# Reading a nanobody interface on a Pseudomonas NIPSNAP protein

The target is a NIPSNAP domain-containing protein from Pseudomonas: MITCHVKYVIDPYQVPAFESYSRHWIRVVTRMGGNHHGYFLPAEGANNIAYCLFSFSSLADYEQYRREAGVDPECVQLVTQATEQKLILSYERSFLRPILD

The starting binder is a 124-residue nanobody: EVQLLESGGGEVQPGGSLRLSCAASGFALSSSITSWYRQAPGKQREWVSYITKEGQTYYAESVKGRFTISRDNAKNTLYLQMSSLRAEDTAVYYCAKIDFDDDGGFFPLVDLVWGQGTLVTVKP

Predicted complex (target, then binder):
Amino acid sequence: MITCHVKYVIDPYQVPAFESYSRHWIRVVTRMGGNHHGYFLPAEGANNIAYCLFSFSSLADYEQYRREAGVDPECVQLVTQATEQKLILSYERSFLRPILD
Amino acid sequence: EVQLLESGGGEVQPGGSLRLSCAASGFALSSSITSWYRQAPGKQREWVSYITKEGQTYYAESVKGRFTISRDNAKNTLYLQMSSLRAEDTAVYYCAKIDFDDDGGFFPLVDLVWGQGTLVTVKP
């Protein structure tokens, strides 16, 4: 099992729009066979940092998910909207070994 | 340097047909996902259709069976053939270039270039 961790630098004036974006992605990853562990939005401290975590059985399954997402109409629209609205200013992606028990 | 120019809009009766064109310059259409969007007055811009680099096509539910996206790589032109037009299809239609970076950049963001739009009016 492999966990994808994403750190987002977001527009602090558009947190509600980022929340809507995040809720759609939770559903999308689940539909595509992933296990989404949630998005974590600013609460205390920095007002523009958010995280998400989701897992697949392997990096091969993650790669398949990326290929499918790249042509999926809902995924393409989500990313296009986020880009057009400048919701996300930058991001970092990491792959981690999970301990979930 | 990347430019998109839509044309072919106009007035049409319900049930009529139009063909929109989008002339691309500064890139090859076959190197990107390219898409049609539309924006009705007072509404958000909504997705209509896109074509992948490999030529696979996808459509919004509201236009399936009525609209056909295609491209001519030799003319570097994207098309939208619209038929069975309805009043709710009245909008400014835009084409867009959607750039993915390498294998890591598509998610969560892409690069976008928009055209200026062409107006389609379906008379009541």

The site combines a helical stretch of the target, roughly Y65 to E84, with nearby residues including Y8, W25, F54, Y91 and R93. The nanobody's CDR2 loop lies against target V71 and P73, while its long CDR3 loop runs along V79 to T83 and reaches the aromatic residues. Numbering is sequential along each chain, with no antibody scheme applied.

All structures and binding outcomes here are computed predictions, and none comes from an experiment. Each mutant is built on the best design so far, and its mutations carry forward only if it does better.

## CDR2 and the far end of CDR3

Predicted binding worsens with Y50→I/V110→T/L112→T. Binder Y50 normally hydrogen-bonds to the backbone of target V71 and rests against P73 and V76, while binder V110 and L112 cover target V79, T80 and T83. The mutant cannot be placed reliably. Losing the tyrosine hydroxyl or making the CDR3 positions more polar could each be responsible.

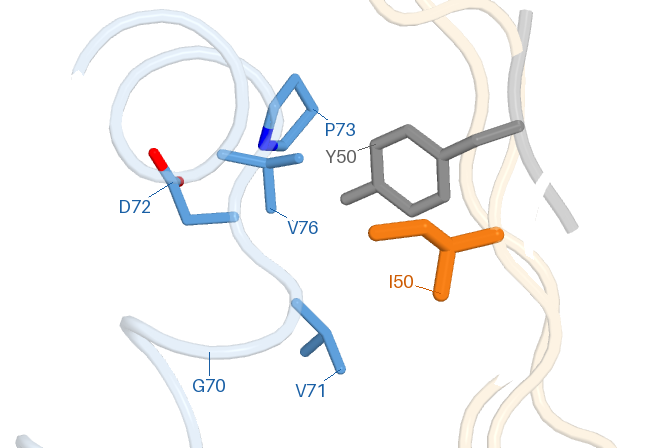
Y50→I near target V71, P73 and V76, with the old side chain in gray, the new one in orange and target residues in blue. Throughout, dashed lines are the polar contacts of just the one model drawn; the description keeps to bonds found in a majority of the models.

Our model suggests that T52→V/P108→A/V110→Y has little effect on recognition, so it is not kept. Valine at 52 meets target V71 just as threonine does. A108 retains target Y91 but lets go of Y8 and I88, and Y110 finds no lasting partner. New hydrogen bonds, from binder Y37 to target Q77 and binder Y50 to the target D72 backbone, may offset those losses.

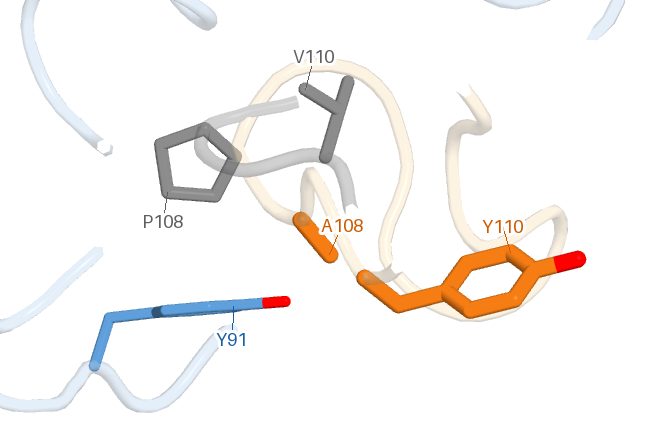
P108→A and V110→Y with target Y91, the old binder overlaid on the new pose.

I98→W/L109→I/V110→L is expected to weaken the complex. Beforehand, I98 only grazes target V76 and T80, L109 sits against A82, T83 and I88, and V110 meets V79 and T83. No dependable pose emerges to explain the result. All three replacements are hydrophobic, which suggests that shape matters somewhere in this group.

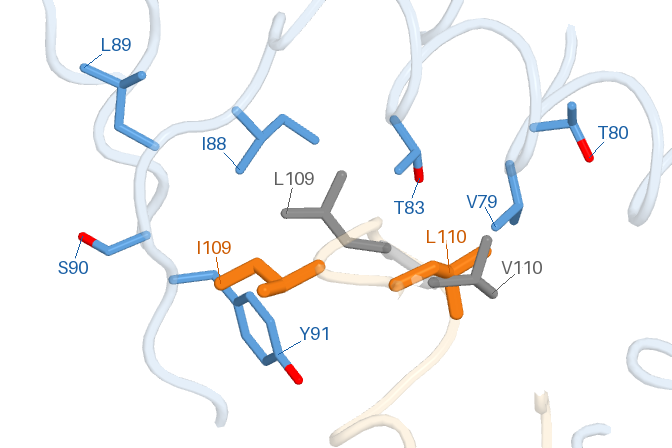
L109→I and V110→L beside target V79, T83, I88 and Y91.

Against the best design so far, F107→I/V110→A/L112→I is predicted to bind better, and it carries forward. F107 had leaned on target W25 and F54 and bonded to R93 through its backbone, whereas I107 merely brushes W25. A110 keeps the backbone hydrogen bond to target T83, and I112 adds E84 to its contacts with T80 and T83.

Elsewhere, binder D102 gains a salt bridge to target R66, binder Y50 bonds to the D72 backbone, and binder L109 reaches Y91. Smaller side chains may let the loop settle differently, though no single mutation can be credited.

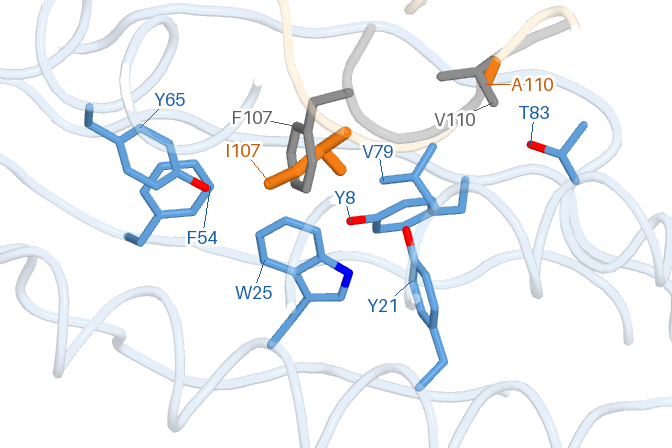
F107→I and V110→A among target W25, F54, V79 and T83.

Y58→W appears inconsequential for modelled binding and is set aside. Either ring lies against target P73, a typical pairing of an aromatic with proline. The larger one gains no new partner, and binder D102 loses its salt bridge to target R66.

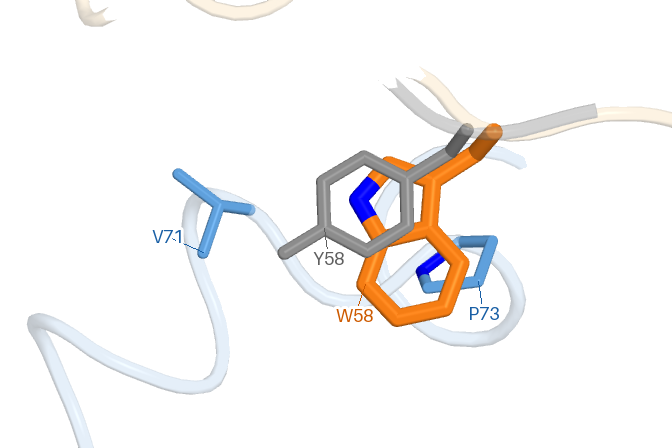
Y58→W next to target V71 and P73.

It seems that I107→Y/L109→F, placed in the best design so far, makes little difference to predicted binding. Y107 sits more fully on target W25, and F109 adds S90 to the contacts with I88 and Y91. Target R66 gains a backbone hydrogen bond from binder D103 but loses its bridge to binder D102. These changes may cancel, and neither mutation is kept.

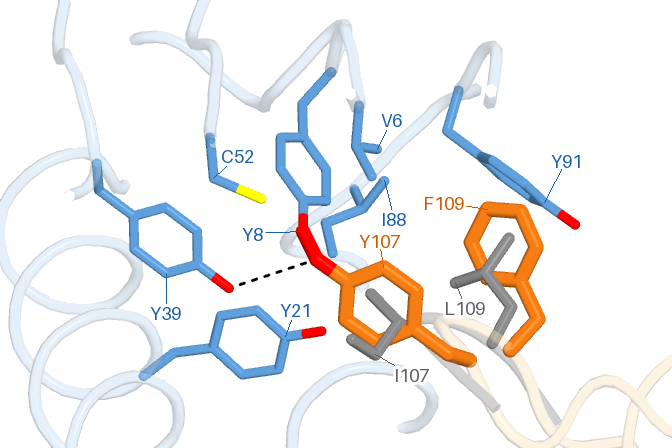
I107→Y and L109→F near target Y8, Y21, I88 and Y91.

Computed binding drops sharply with Y50→M/A110→S/I112→H, and the mutant has no trustworthy pose. Methionine cannot reproduce Y50's hydroxyl bonds to the backbone of target V71 and D72. Serine adds polarity beside target T83, and histidine replaces an aliphatic contact with T80, T83 and E84. Any of these could contribute.

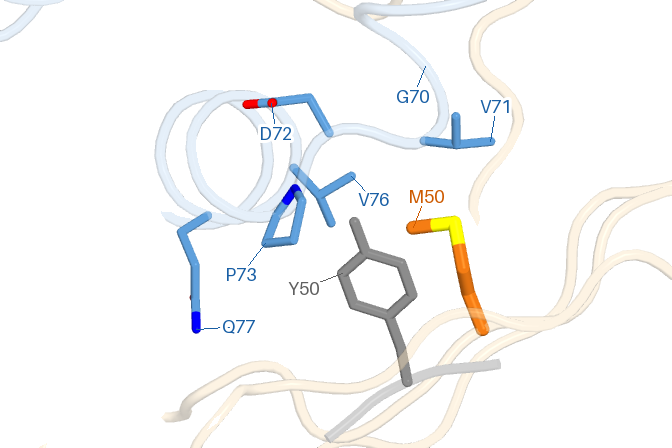
Y50→M beside target V71, D72, P73 and V76.

Our model suggests that D101→L/L109→S/A110→S severely hinders recognition. Binder D101 had hydrogen-bonded to target Y91, and L109 had covered I88 and Y91. The new arrangement is uncertain, but a leucine side chain cannot form that bond and serine offers little nonpolar surface, so the hold around Y91 may suffer.

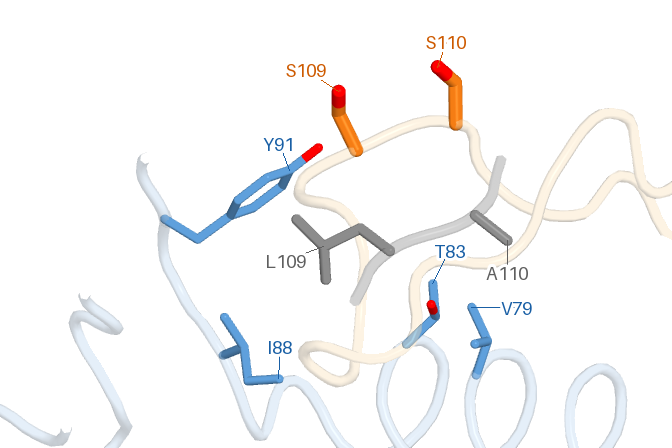
L109→S and A110→S overlaid on the earlier pose, with target V79, T83, I88 and Y91.

## The middle of CDR3, its flanks and CDR1

F106→I/I107→G improves on the best design so far in the prediction, and both mutations stay. F106, by now resting on target W25, gives way to an isoleucine that nestles against R66, A69, G70, C75 and V79 and hydrogen-bonds to R66 through its backbone. Position 107 trades a faint contact with W25 for one with V79. Glycine's flexibility may help its neighbor reach the helical surface, but the two effects are not separated.

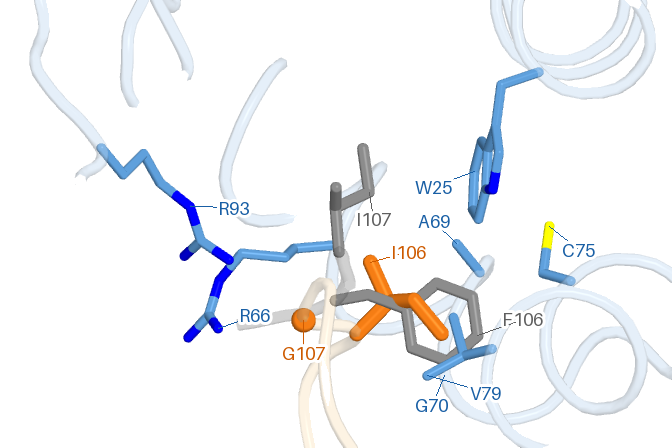
F106→I and I107→G with target W25, R66, A69, G70 and V79.

I33→R appears strongly detrimental to predicted binding in this design. In CDR1, I33 only skims target G70 and V76. The arginine mutant cannot be positioned with confidence, and those slight contacts do not explain so large a loss.

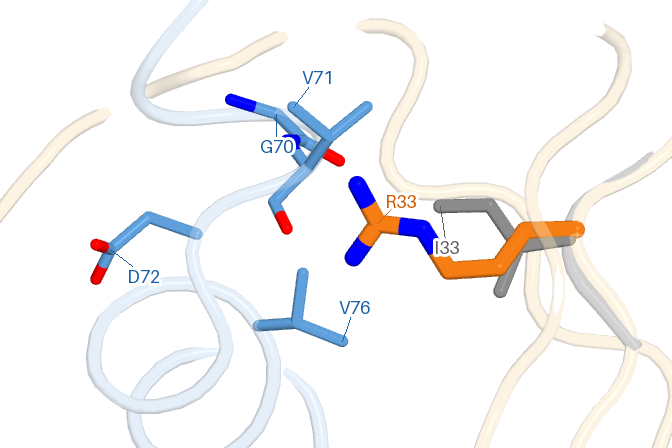
I33→R overlaid on the earlier pose, near target G70, V71, D72 and V76.

Placed in the best design so far, G107→E seems neutral for computed binding and is not retained. Where glycine hardly reaches target V79, glutamate forms salt bridges with R66 and R93 and a hydrogen bond with Y91. Meanwhile, target T80 loses its contact with binder I98, and its hydrogen bond with binder Y37 becomes simple packing. Those changes, or the cost of stripping water from a charge, may absorb the gain.

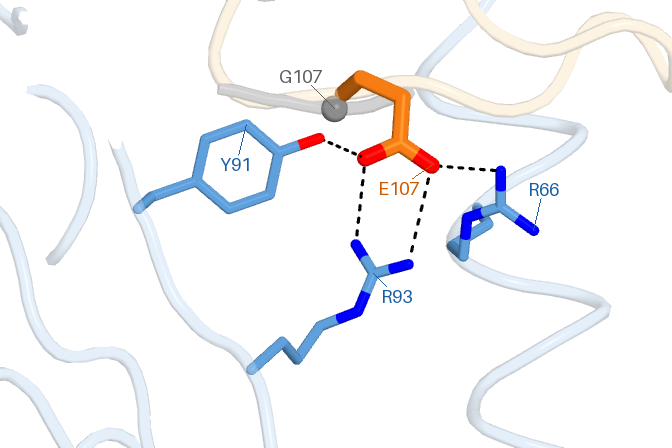
G107→E with target R66, Y91 and R93.

Predicted binding falls steeply with P108→W/I112→Q. P108 had fitted against target Y8 and Y91, and I112 along T80, T83 and E84. Tryptophan may crowd the first spot, or glutamine may be too polar for the second, but there is no reliable pose to tell which.

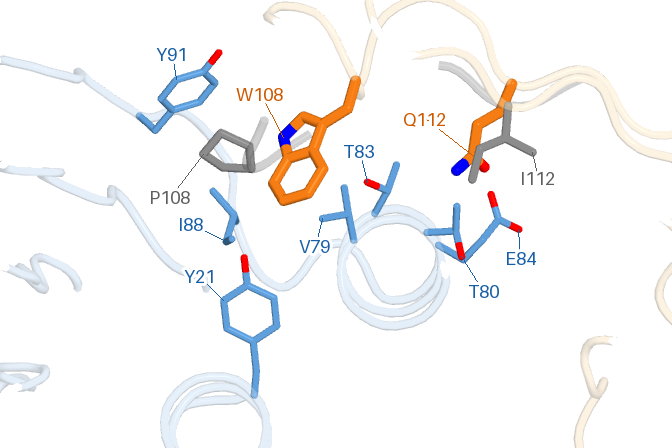
P108→W and I112→Q overlaid on the earlier pose, with target T80, T83, E84 and Y91.

Our model suggests that A110→D alone greatly hinders recognition, leaving no convincing pose. Alanine's backbone hydrogen bond to target T83 holds this position close to the helix. Since tyrosine was tolerated here in an earlier combination, the trouble is more plausibly a poorly solvated charge than bulk.

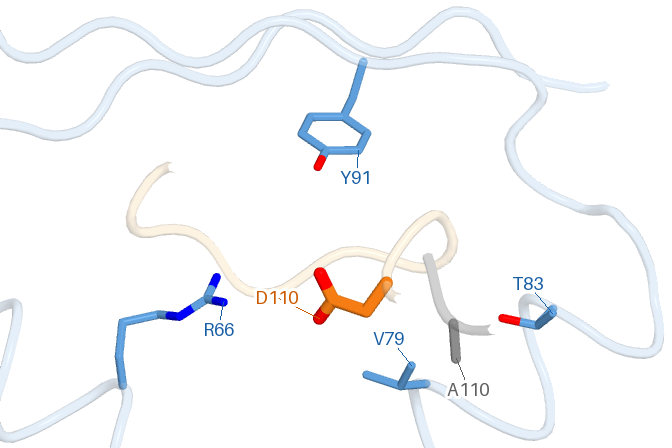
A110→D near target R66, V79, T83 and Y91.

D101→V/G107→L/L109→Y is expected to weaken the complex. V101 loses the hydrogen bond to target Y91, L107 still only grazes V79, and Y109 covers the same I88 and Y91 as leucine. Binder I106 also shifts, gaining target Y65 and a backbone bond to R93 while giving up G70 and its bonds to R66. The lost hydrogen bonds may outweigh the new contacts.

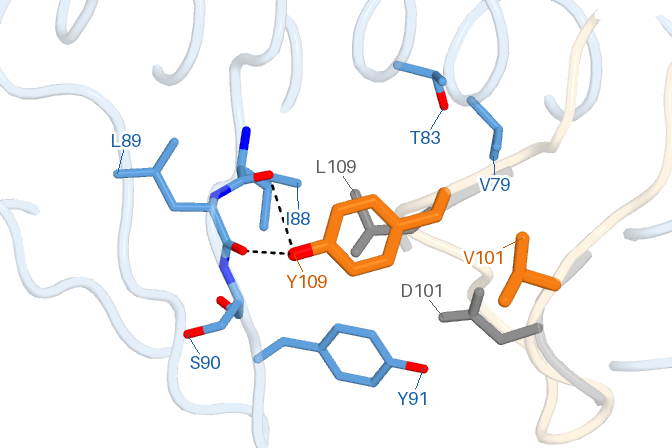
L109→Y and D101→V with target T83, I88, S90 and Y91.

Compared with the best design so far, G105→P is predicted to bind far worse. Glycine lies lightly against target R66 and R67, while proline meets V6 and R93 instead. Neighboring binder I106 loses its backbone bonds to R66, and a new salt bridge from binder R45 to target E84 does not rescue the design. Proline probably restricts a turn that needs glycine's freedom.

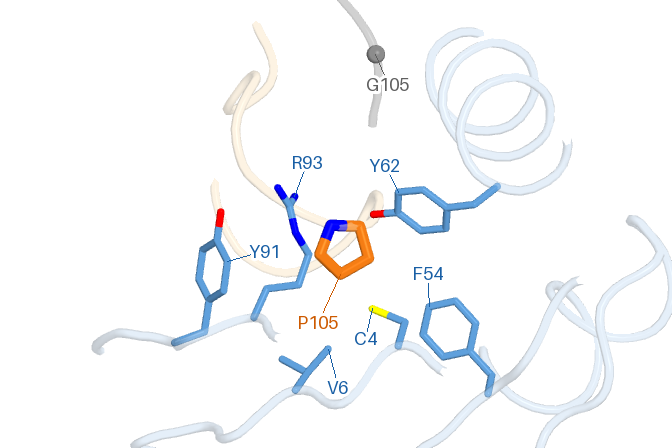
G105→P near target V6, F54 and R93, the old binder overlaid on the new pose.

D103→E/I106→A/P108→T appears beneficial to modelled binding and is carried forward. E103 exchanges aspartate's salt bridge with target R66 for packing and a backbone hydrogen bond. A106 leaves isoleucine's helical patch for target W25 and F54, its backbone bonding to Y65 and R93. T108 gives up proline's contacts with Y8 and Y91, touches V79 and hydrogen-bonds to R93.

Nearby glycines join in: the backbone of binder G104 bonds to target R66, and that of G107 to Y8 and Y21, although binder Y37 loses its bond to T80. Together, the mutations seem to reseat the loop so that its main chain does more of the work.

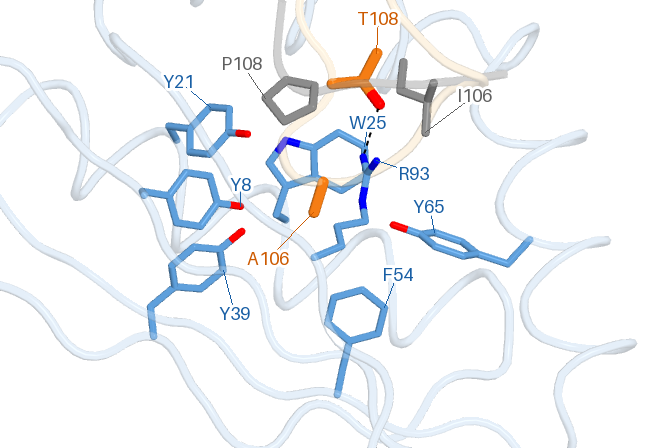
I106→A and P108→T among target W25, F54, Y65 and R93, the old binder overlaid on the new pose.

In this reseated loop, G105→I/T108→N seems highly unfavorable to predicted binding. G105 had been loosely surrounded by target residues including W25, Y65 and R66, and isoleucine now presses on R66 and R93. N108 keeps a bond to R93 but swaps V79 for Y91. Backbone bonds from binder E103 and G104 to target R66 disappear, as does that from A106 to Y65. This echoes the proline result at 105, though asparagine may share the blame.

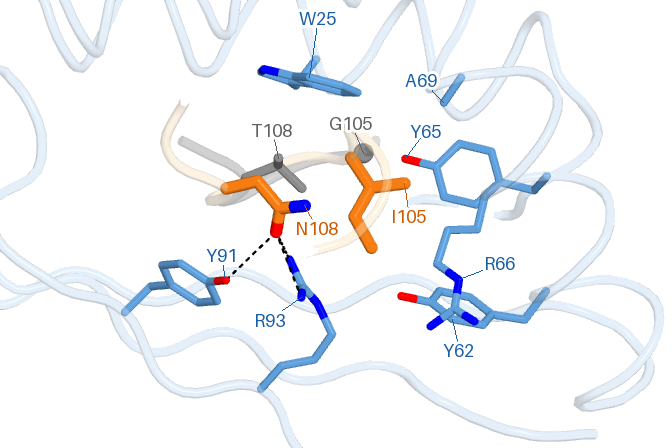
G105→I and T108→N with target Y65, R66, Y91 and R93.

With I33→R, now made on the design carrying E103, A106 and T108, predicted binding improves, and the mutation is kept. Where isoleucine scarcely reaches target G70 and V76, arginine hydrogen-bonds to the G70 backbone. Binder I98 moves from target T80 to V76, binder D102 bonds to Y91, and binder L109 gains A82. The bonds from binder Y37 to target Q77 and binder Y50 to D72 are lost.

The same mutation was strongly disfavored earlier, and the two backgrounds differ only by D103→E/I106→A/P108→T. Perhaps moving residue 106 away from target G70 leaves room for arginine.

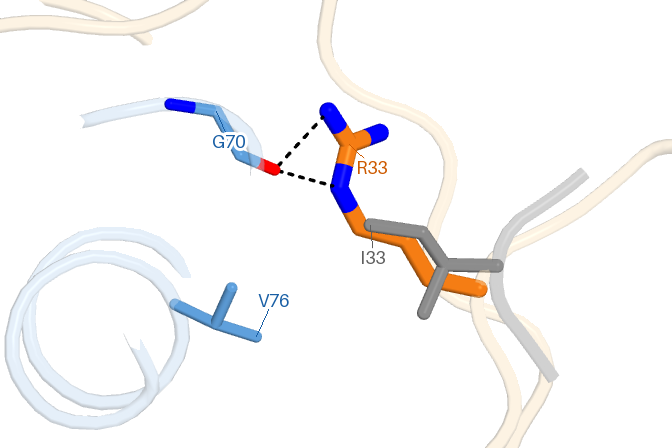
I33→R beside target G70 and V76.

## The whole interface

The best design overall carries I33→R/D103→E/F106→A/F107→G/P108→T/V110→A/L112→I. It is predicted to bind far better than the starting nanobody, and its interface is modelled with confidence.

Its sequence is: EVQLLESGGGEVQPGGSLRLSCAASGFALSSSRTSWYRQAPGKQREWVSYITKEGQTYYAESVKGRFTISRDNAKNTLYLQMSSLRAEDTAVYYCAKIDFDDEGGAGTLADIVWGQGTLVTVKP

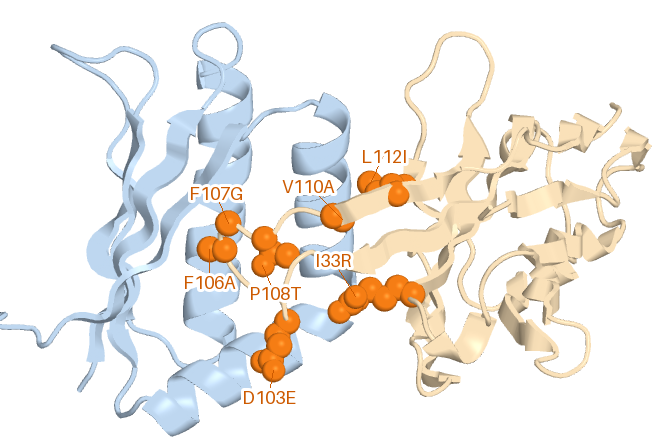
The final complex, with the target in pale blue, the binder in pale orange and side chains that differ from the start as orange spheres.

## What this target wants from a binder

Around target V71, P73 and V76, the predictions favor the aromatic face formed by binder W47, Y50 and Y58, with Y50 also bonding to the target backbone. Position 58 accepts tryptophan too. Further along, they favor leucine at 109, alanine at 110 and isoleucine at 112, with W114 meeting target E84. Aspartate at 110 is one to avoid. Mutants that replace Y50 or D101, or put polar residues at 109 or 112, also fare badly, although always alongside other mutations.

In the middle of CDR3, the predictions favor small side chains. Binder G104, A106 and G107 offer their backbone to target R66, Y65, R93 and Y21, and T108 adds a bond to R93. Position 105 is best left as glycine. Acidic D101 and D102 suit target Y91, R66 and R93, yet extra salt bridges from position 107 bring no predicted gain. Arginine at 33 is favored only with the remodelled CDR3, so a rejected mutation can be worth revisiting once its surroundings change.